The starting design is a nanobody modelled against a largely helical patch of a DUF6841 domain-containing protein from Pseudonocardia, whose sequence here may be a single domain. Every structure and binding effect below comes from computation, not experiment.

Target: MTTPADAVAVERSVRAAYTDYVACFQRGDPDATAAYFTAPLLRVADGRTTVHPTADDVRRMLAGMTQRLDALGYSGSSVASLEVSVLDRTAALVRSRGTRHDRAGATLQAFDVLYLVVRPGADASWRITTLVSVRGAP

Starting nanobody: DVQLVESGGGVVQPGGSLRLSCVASGYTEIILHAGWYRQAPGKEREKVAHILAGGIALYADSAKGRFTISRDESKNTVYLQMNSLRPEDTAAYYCRAYDAESNKFYWGQGTLVTVSS

In silico complex, binder last:
């Protein structure tokens, strides 16, 4: 059972992990970025679920995403909204909305992603096990 | 303005141990991500170890089993414990840390490690 004080501490640790994940992603540090994911990983978009069963599958997915962004001139992300919902000491939801930019500051694309993050115990690091790309209004 | 100051380098014999320290200052919040890199003369700088938010430690193959990275958040210090040192570990060792407020990585000045008989 998660108490109110425990929930505040859990939320803080989730926010720290997410903040560092974004930093790793925008710097193009693939080993550090991949460490923030579980295998298997589920990705959900447009009513479809894609499963990445192994750590190698997750790394290939991240490499592909990074390559596509690099081709657009990606240099960083701006997180406009970050909402954290603590479920218990081992699970939380993170909703992140923002934009990705090139080196000149021009917007390349918007993002709206809901993450399920988990950890095996209170002493372990948070990792993303499911992400949902939100693509519009119902 | 984040500043990183390394210490603990020196001259040791093969098989010896050293503990490097990196003390961070000038940050506004917390240091979330830190690591150690090294550069031998005439070589490119390479990752040795890094520690992520929440404590995940990642090591280069050359360091696994011999080196341990750790962090003391109360002292804003990152350590690299280096055991079973070899001549090929001779290099300048640099601390690198991420500051969330500035959204930038910063480097220290380096500390020299020499492993020789």
């Amino acid at each position: 059972m998660t108490t109110p004080a425990d929930a505040v501490a859990v939320e803080r640790s989730v926010r720290a992990a997410y903040t560092d994940y974004v930093a790793c992603f925008q710097r193009g540090d693939p080993d550090a970025t991949a460490a923030y994911f579980t295998a298997p990983l589920l990705r959900v978009a447009d009513g479809r679920t894609t499963v990445h069963p192994t750590a190698d599958d997750v790394r290939r997915m991240l490499a592909g995403m990074t390559q596509r962004l690099d081709a657009l001139g990606y240099s960083g992300s701006s997180v406009a909204s970050l909402e954290v919902s603590v479920l218990d000491r081992t699970a939380a939801l993170v909703r992140s909305r923002g934009t990705r930019h090139d080196r000149a500051g021009a917007t390349l694309q918007a993002f709206d992603v809901l993450y399920l993050v988990v950890r095996p115990g209170a002493d372990a690091s948070w990792r993303i096990t499911t992400l949902v790309s939100v693509r519009g209004a119902p | 303005d984040v500043q990183l100051v390394e210490s603990g380098g020196g001259v040791v014999q093969p098989g010896g141990s050293l503990r490097l320290s990196c003390v961070a200052s000038g940050y506004t919040e917390i240091i979330l991500h830190a690591g150690w890199y090294r550069q031998a003369p005439g070589k490119e700088r390479e990752k040795v170890a890094h520690i992520l938010a929440g404590g995940i430690a990642l090591y280069a193959d050359s360091a696994k089993g011999r080196f341990t990275i750790s962090r003391d958040e109360s002292k804003n210090t990152v350590y690299l414990q280096m055991n079973s040192l070899r001549p090929e570990d001779t290099a300048a060792y640099y601390c690198r840390a991420y500051d969330a407020e500035s959204n930038k990585f910063y480097w220290g000045q380096g500390t020299l490690v020499t492993v020789s008989s």

Residues are numbered sequentially along each chain, not by an antibody scheme. In CDR1, L32 lies against target T19 and D20, and H33 hydrogen-bonds to target D20 and R27. CDR2 covers target A32, A35 and Y36 with hydrophobic side chains, while its backbone bonds to target D20, Y36 and S125. In CDR3, Y98, N103 and F105 meet target A23, Q26 and R27, respectively. Framework K47 forms a salt bridge with target D29.

Each mutant is built on and compared with the incumbent, the best design so far. The first combines L58->F in CDR2, where leucine touches target A32 and A35, with Y98->F, beside target A23. Predicted affinity decreases sharply. No reliable pose emerges, and the loss cannot be assigned to either substitution.

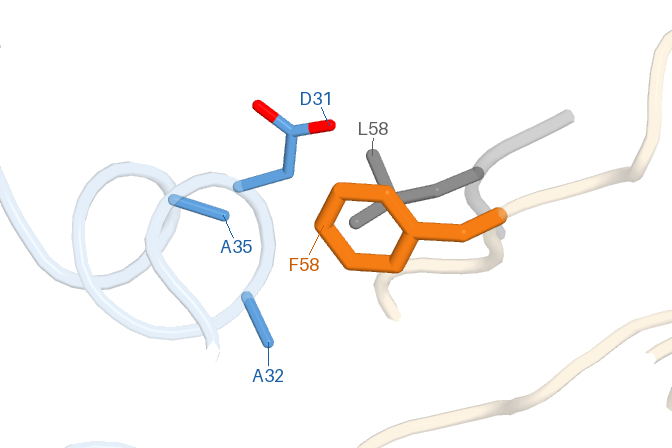
L58->F near target D31, A32 and A35, with the old side chain gray, the new one orange and target residues blue. Throughout, dashed lines are the polar contacts of just the one model drawn; the text counts only contacts that most of the models share.

H33->R replaces the histidine that bonds to target D20 and R27. The mutant scores below the incumbent. Its placement is uncertain; arginine could pair with the aspartate, but may be too long and would bring positive charge near target R27.

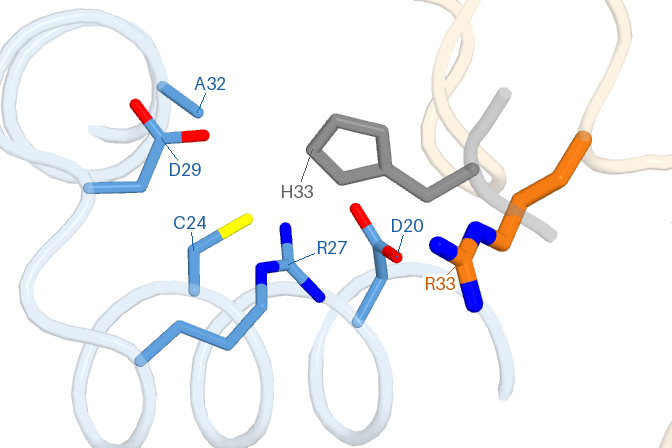
H33->R with target D20, C24, R27, D29 and A32.

A34->M changes a CDR1 residue with no lasting target contact. Predicted binding is much stronger, and this mutant becomes the incumbent. Methionine makes no lasting contact either. This position usually faces the nanobody core, so better filling may steady the loop.

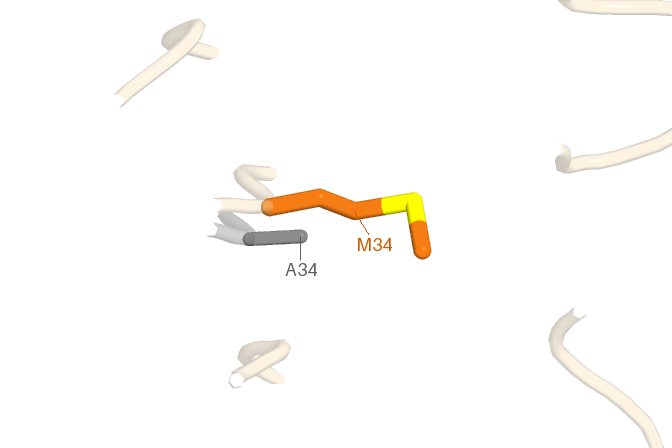
A34->M, with no target residue close enough to draw.

L32->W enlarges a leucine that now rests against target A16, T19 and D20. It ranks far worse. The model finds no convincing arrangement, perhaps because the indole fits poorly against the helix.

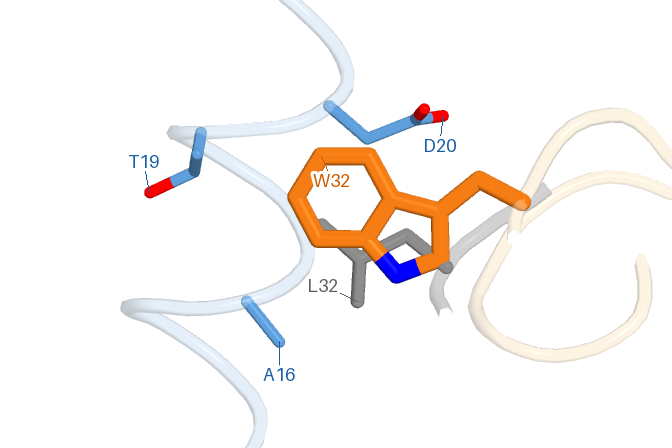
L32->W beside target A16, T19 and D20.

L32->I offers the same three target residues an isomer of leucine. Predicted affinity falls steeply. The pose is again unreliable, hinting that shape matters here as well as size.

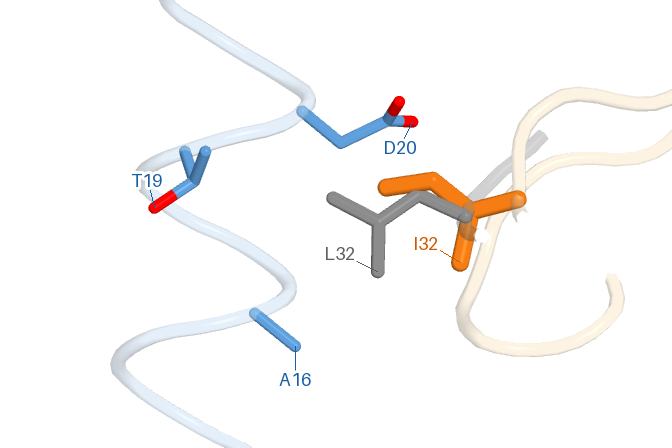
L32->I laid onto the incumbent's pose, with target A16, T19 and D20.

L32->F puts a flat ring at that helix contact. The mutant is far inferior by the score. It cannot be placed with confidence, so hydrophobicity alone seems insufficient.

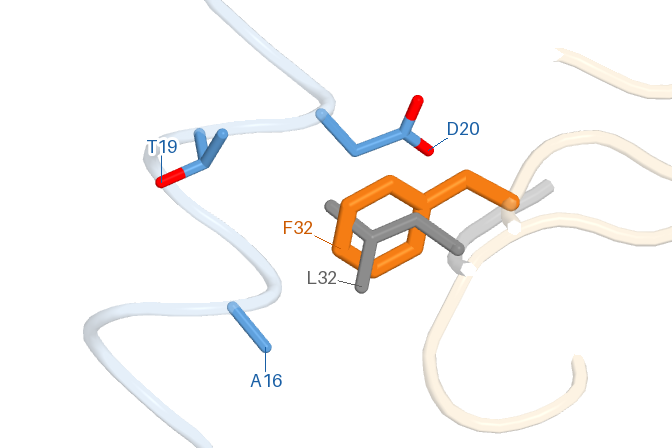
L32->F next to target A16, T19 and D20.

In CDR2, L52->R alters a contact with target A32 and Y36, and I56->M alters one with target A35 and S125. Together they score far below the incumbent. No dependable pose results. Burying a charge on this nonpolar patch could be costly, but the methionine may also contribute.

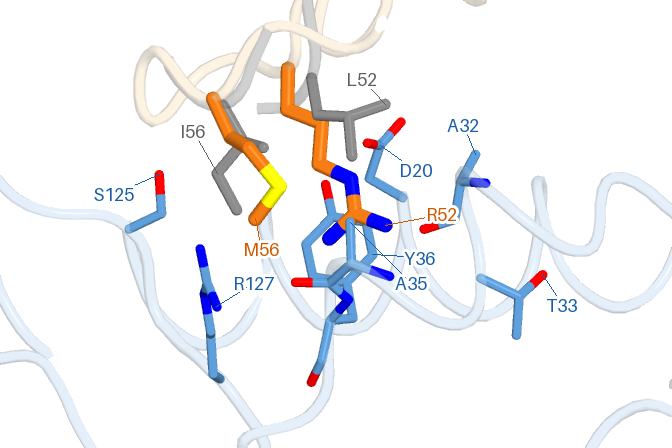
L52->R and I56->M laid onto the incumbent's pose, with target D20, A32, A35, Y36 and S125 among their neighbors.

H33->S shortens the side chain that touches and hydrogen-bonds to target D20. Predicted binding is much weaker. The complex is poorly defined, possibly because this design relies on histidine's reach.

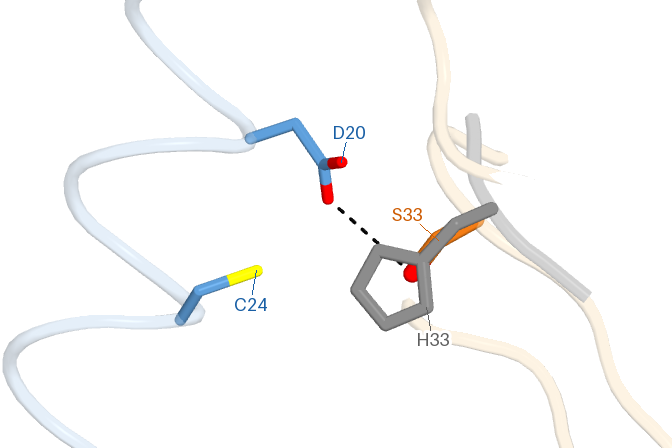
H33->S with target D20 and C24.

A53->G removes a methyl group from a CDR2 residue that touches target D20 and bonds through its backbone to target D20 and Y36. The mutant ranks much worse. Its pose is unresolved; glycine could make the same bonds, but may leave a gap and loosen the turn.

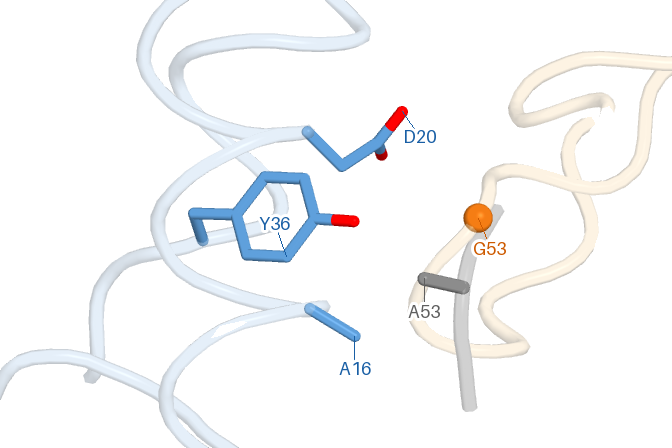
A53->G near target A16, D20 and Y36.

I30->M changes a CDR1 residue with no persistent contact, and is paired with G54->N in CDR2, where the backbone bonds to target S125. Predicted affinity increases, and both enter the incumbent. M30 reaches target R12. N54 keeps the backbone bond, nestles against target Y36 and S125, and hydrogen-bonds to the backbone of target W126. Binder I56 also gains target R127. The wider footprint plausibly helps, though neither substitution is tested alone.

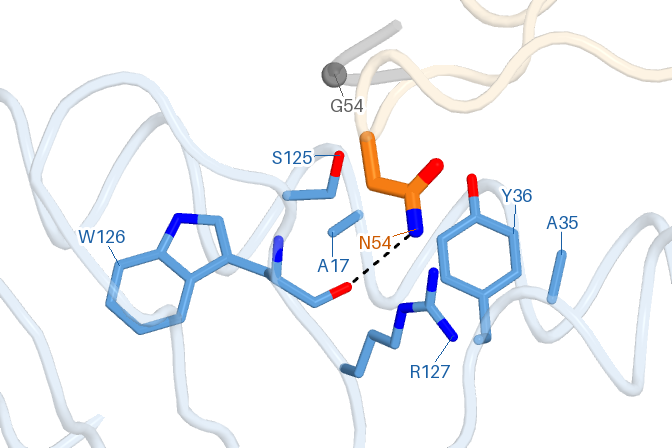
G54->N with target A17, A35, Y36, S125, W126 and R127.

L52->Y, at the contact with target A32 and Y36, comes with R96->I, which removes a CDR3 positive charge close to target R27. The pair is greatly inferior by the score. Y52 keeps both contacts and adds target C24, while I96 has no stable partner. An extra contact and less repulsion do not explain a loss; the ring may crowd the site, or R96 may support its own loop.

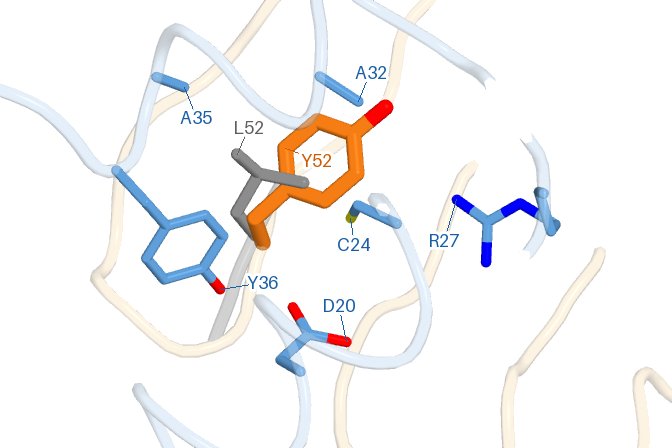
L52->Y among target D20, C24, R27, A32, A35 and Y36.

L32->I returns in this new background, where leucine still spans target A16, T19 and D20. It scores far below the incumbent. Isoleucine keeps target T19 and D20 but gives up A16, which binder A53 now touches. Binder M30 loses target R12, and binder I56 loses target R127. Branching nearer the backbone may shift how the whole nanobody sits.

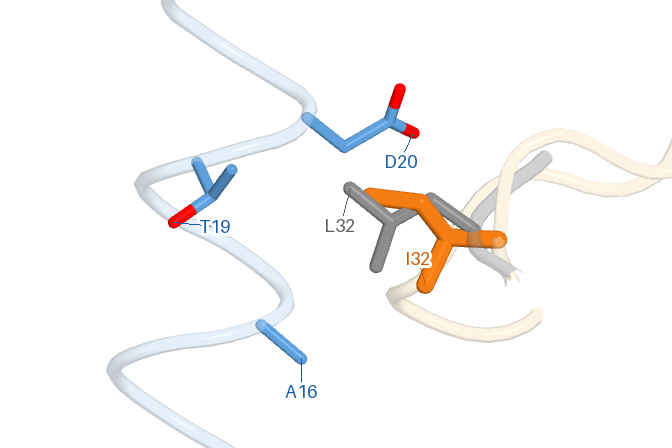
L32->I against target A16, T19 and D20.

L32->Q makes that helix contact polar, alongside Y98->F at target A23. Predicted affinity decreases greatly. Q32 only grazes target A16, and binder M30 loses target R12, whereas F98 still meets target A23. Glutamine is the likelier cause, although the pairing leaves this open.

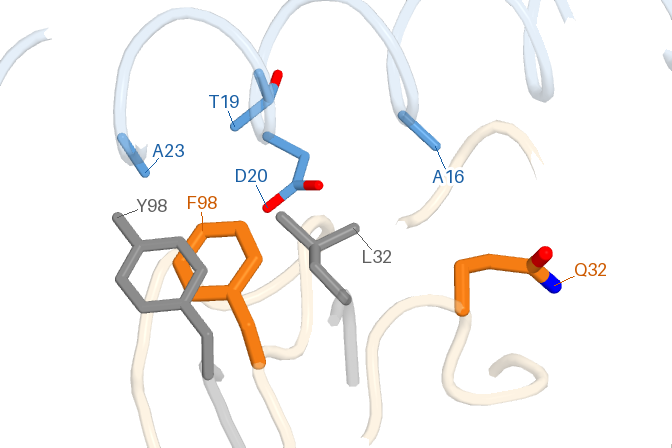
L32->Q and Y98->F with target A16, T19, D20 and A23.

H33->S is also revisited, again replacing the histidine bonded to target D20. The score is about level, and the incumbent keeps H33. Serine merely brushes the aspartate. The contacts added since the earlier attempt may make histidine's bond less necessary.

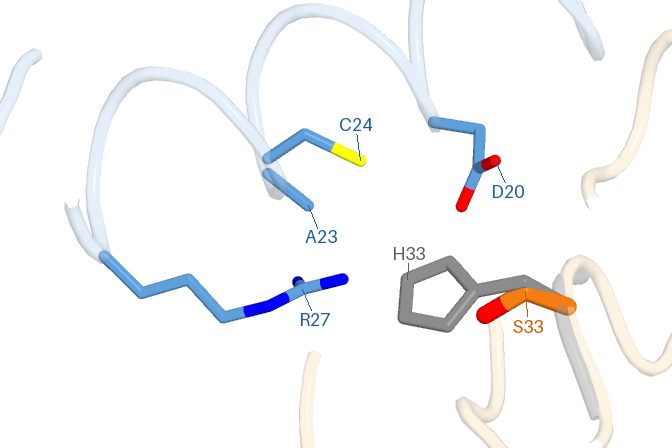
H33->S near target D20, A23, C24 and R27.

N54->P replaces the asparagine that engages target Y36, S125 and W126. Predicted binding is far weaker. No trustworthy pose is found. Proline lacks both a backbone NH and a side-chain amide, and its rigid ring may distort the turn.

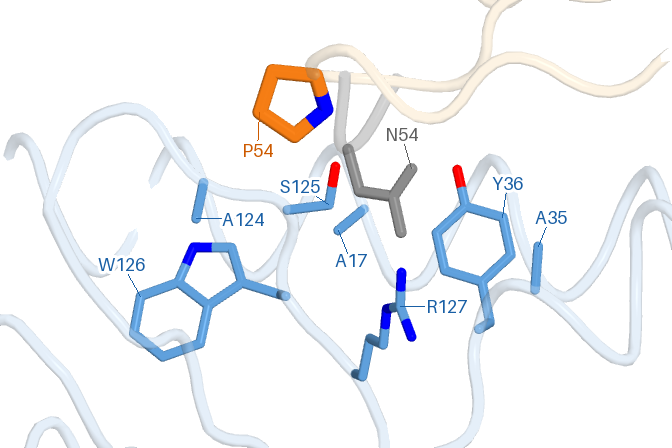
N54->P with nearby target residues including Y36, S125, W126 and R127.

N103->D changes a CDR3 residue that by now has no consistent target contact. The mutant is superior by the score and takes over as incumbent. D103 makes only glancing contact with target Q26 and R27. Its negative charge may ease the repulsion between target R27 and binder R96, though no salt bridge to the target is seen.

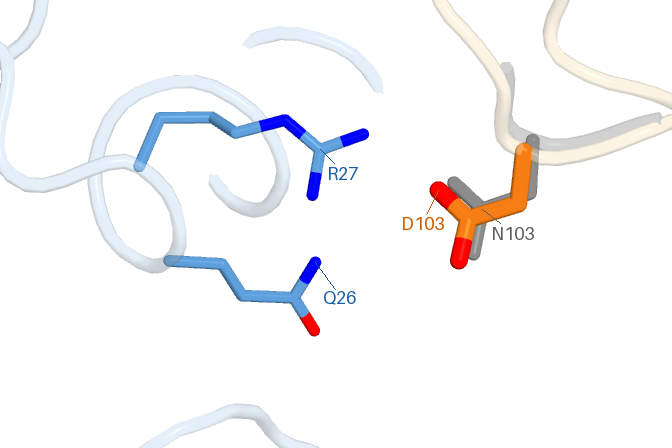
N103->D beside target Q26 and R27.

L32->V shortens the leucine lying across target A16, T19 and D20. It ranks far worse. Valine retains only target D20, and binder H33 loses a backbone bond to that aspartate, although binder M30 gains target T19. As with the other replacements, leucine's particular shape seems hard to match.

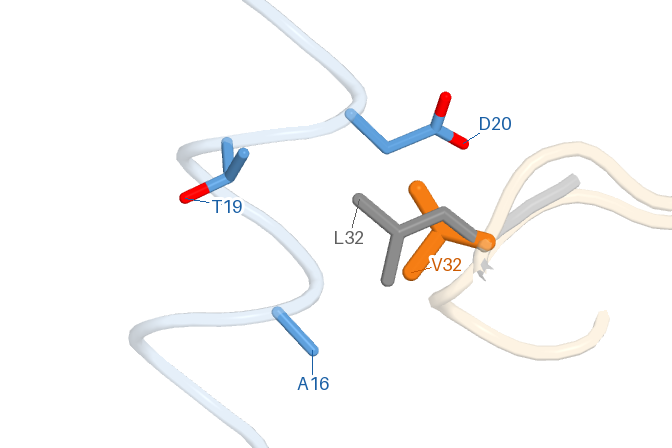
L32->V with target A16, T19 and D20.

The best design carries I30->M, A34->M, G54->N and N103->D. Its predicted binding is much stronger than the starting design's, and its interface is modelled with confidence.

Final nanobody: DVQLVESGGGVVQPGGSLRLSCVASGYTEMILHMGWYRQAPGKEREKVAHILANGIALYADSAKGRFTISRDESKNTVYLQMNSLRPEDTAAYYCRAYDAESDKFYWGQGTLVTVSS

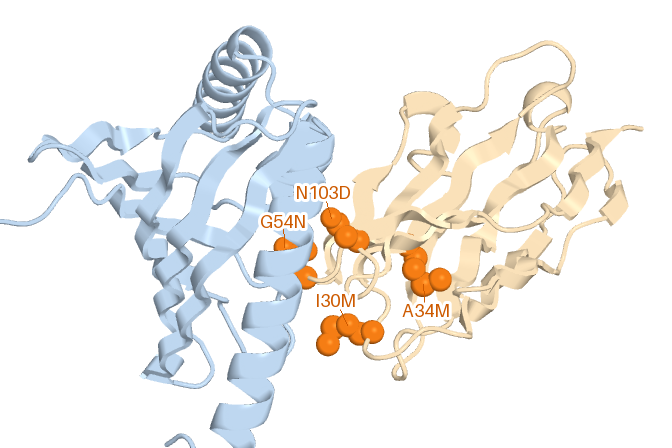
The final complex, with the target pale blue, the binder pale orange and side chains that differ from the start as orange spheres.

For this target, the predictions favor a close fit around its D20, supplied by binder L32, H33 and A53. Keep leucine at 32, since aromatic and beta-branched replacements all rank far worse, and keep alanine over glycine at 53. Histidine is the safest choice at 33: arginine scores lower, and serine is tolerated in only one background. Behind these residues, methionine at 34 is strongly favored without steadily touching the target.

The target's A32, A35 and Y36 appear suited to aliphatic side chains at binder 52, 56 and 58, although alternatives there were tried only in pairs. Asparagine at 54, bonding to the target's S125 and W126, is favored together with methionine at 30, which reaches its R12; avoid proline at 54. Toward the target's A23, R27 and D29, the best model retains binder Y98, F105 and K47, and the predictions prefer a negative charge at binder 103.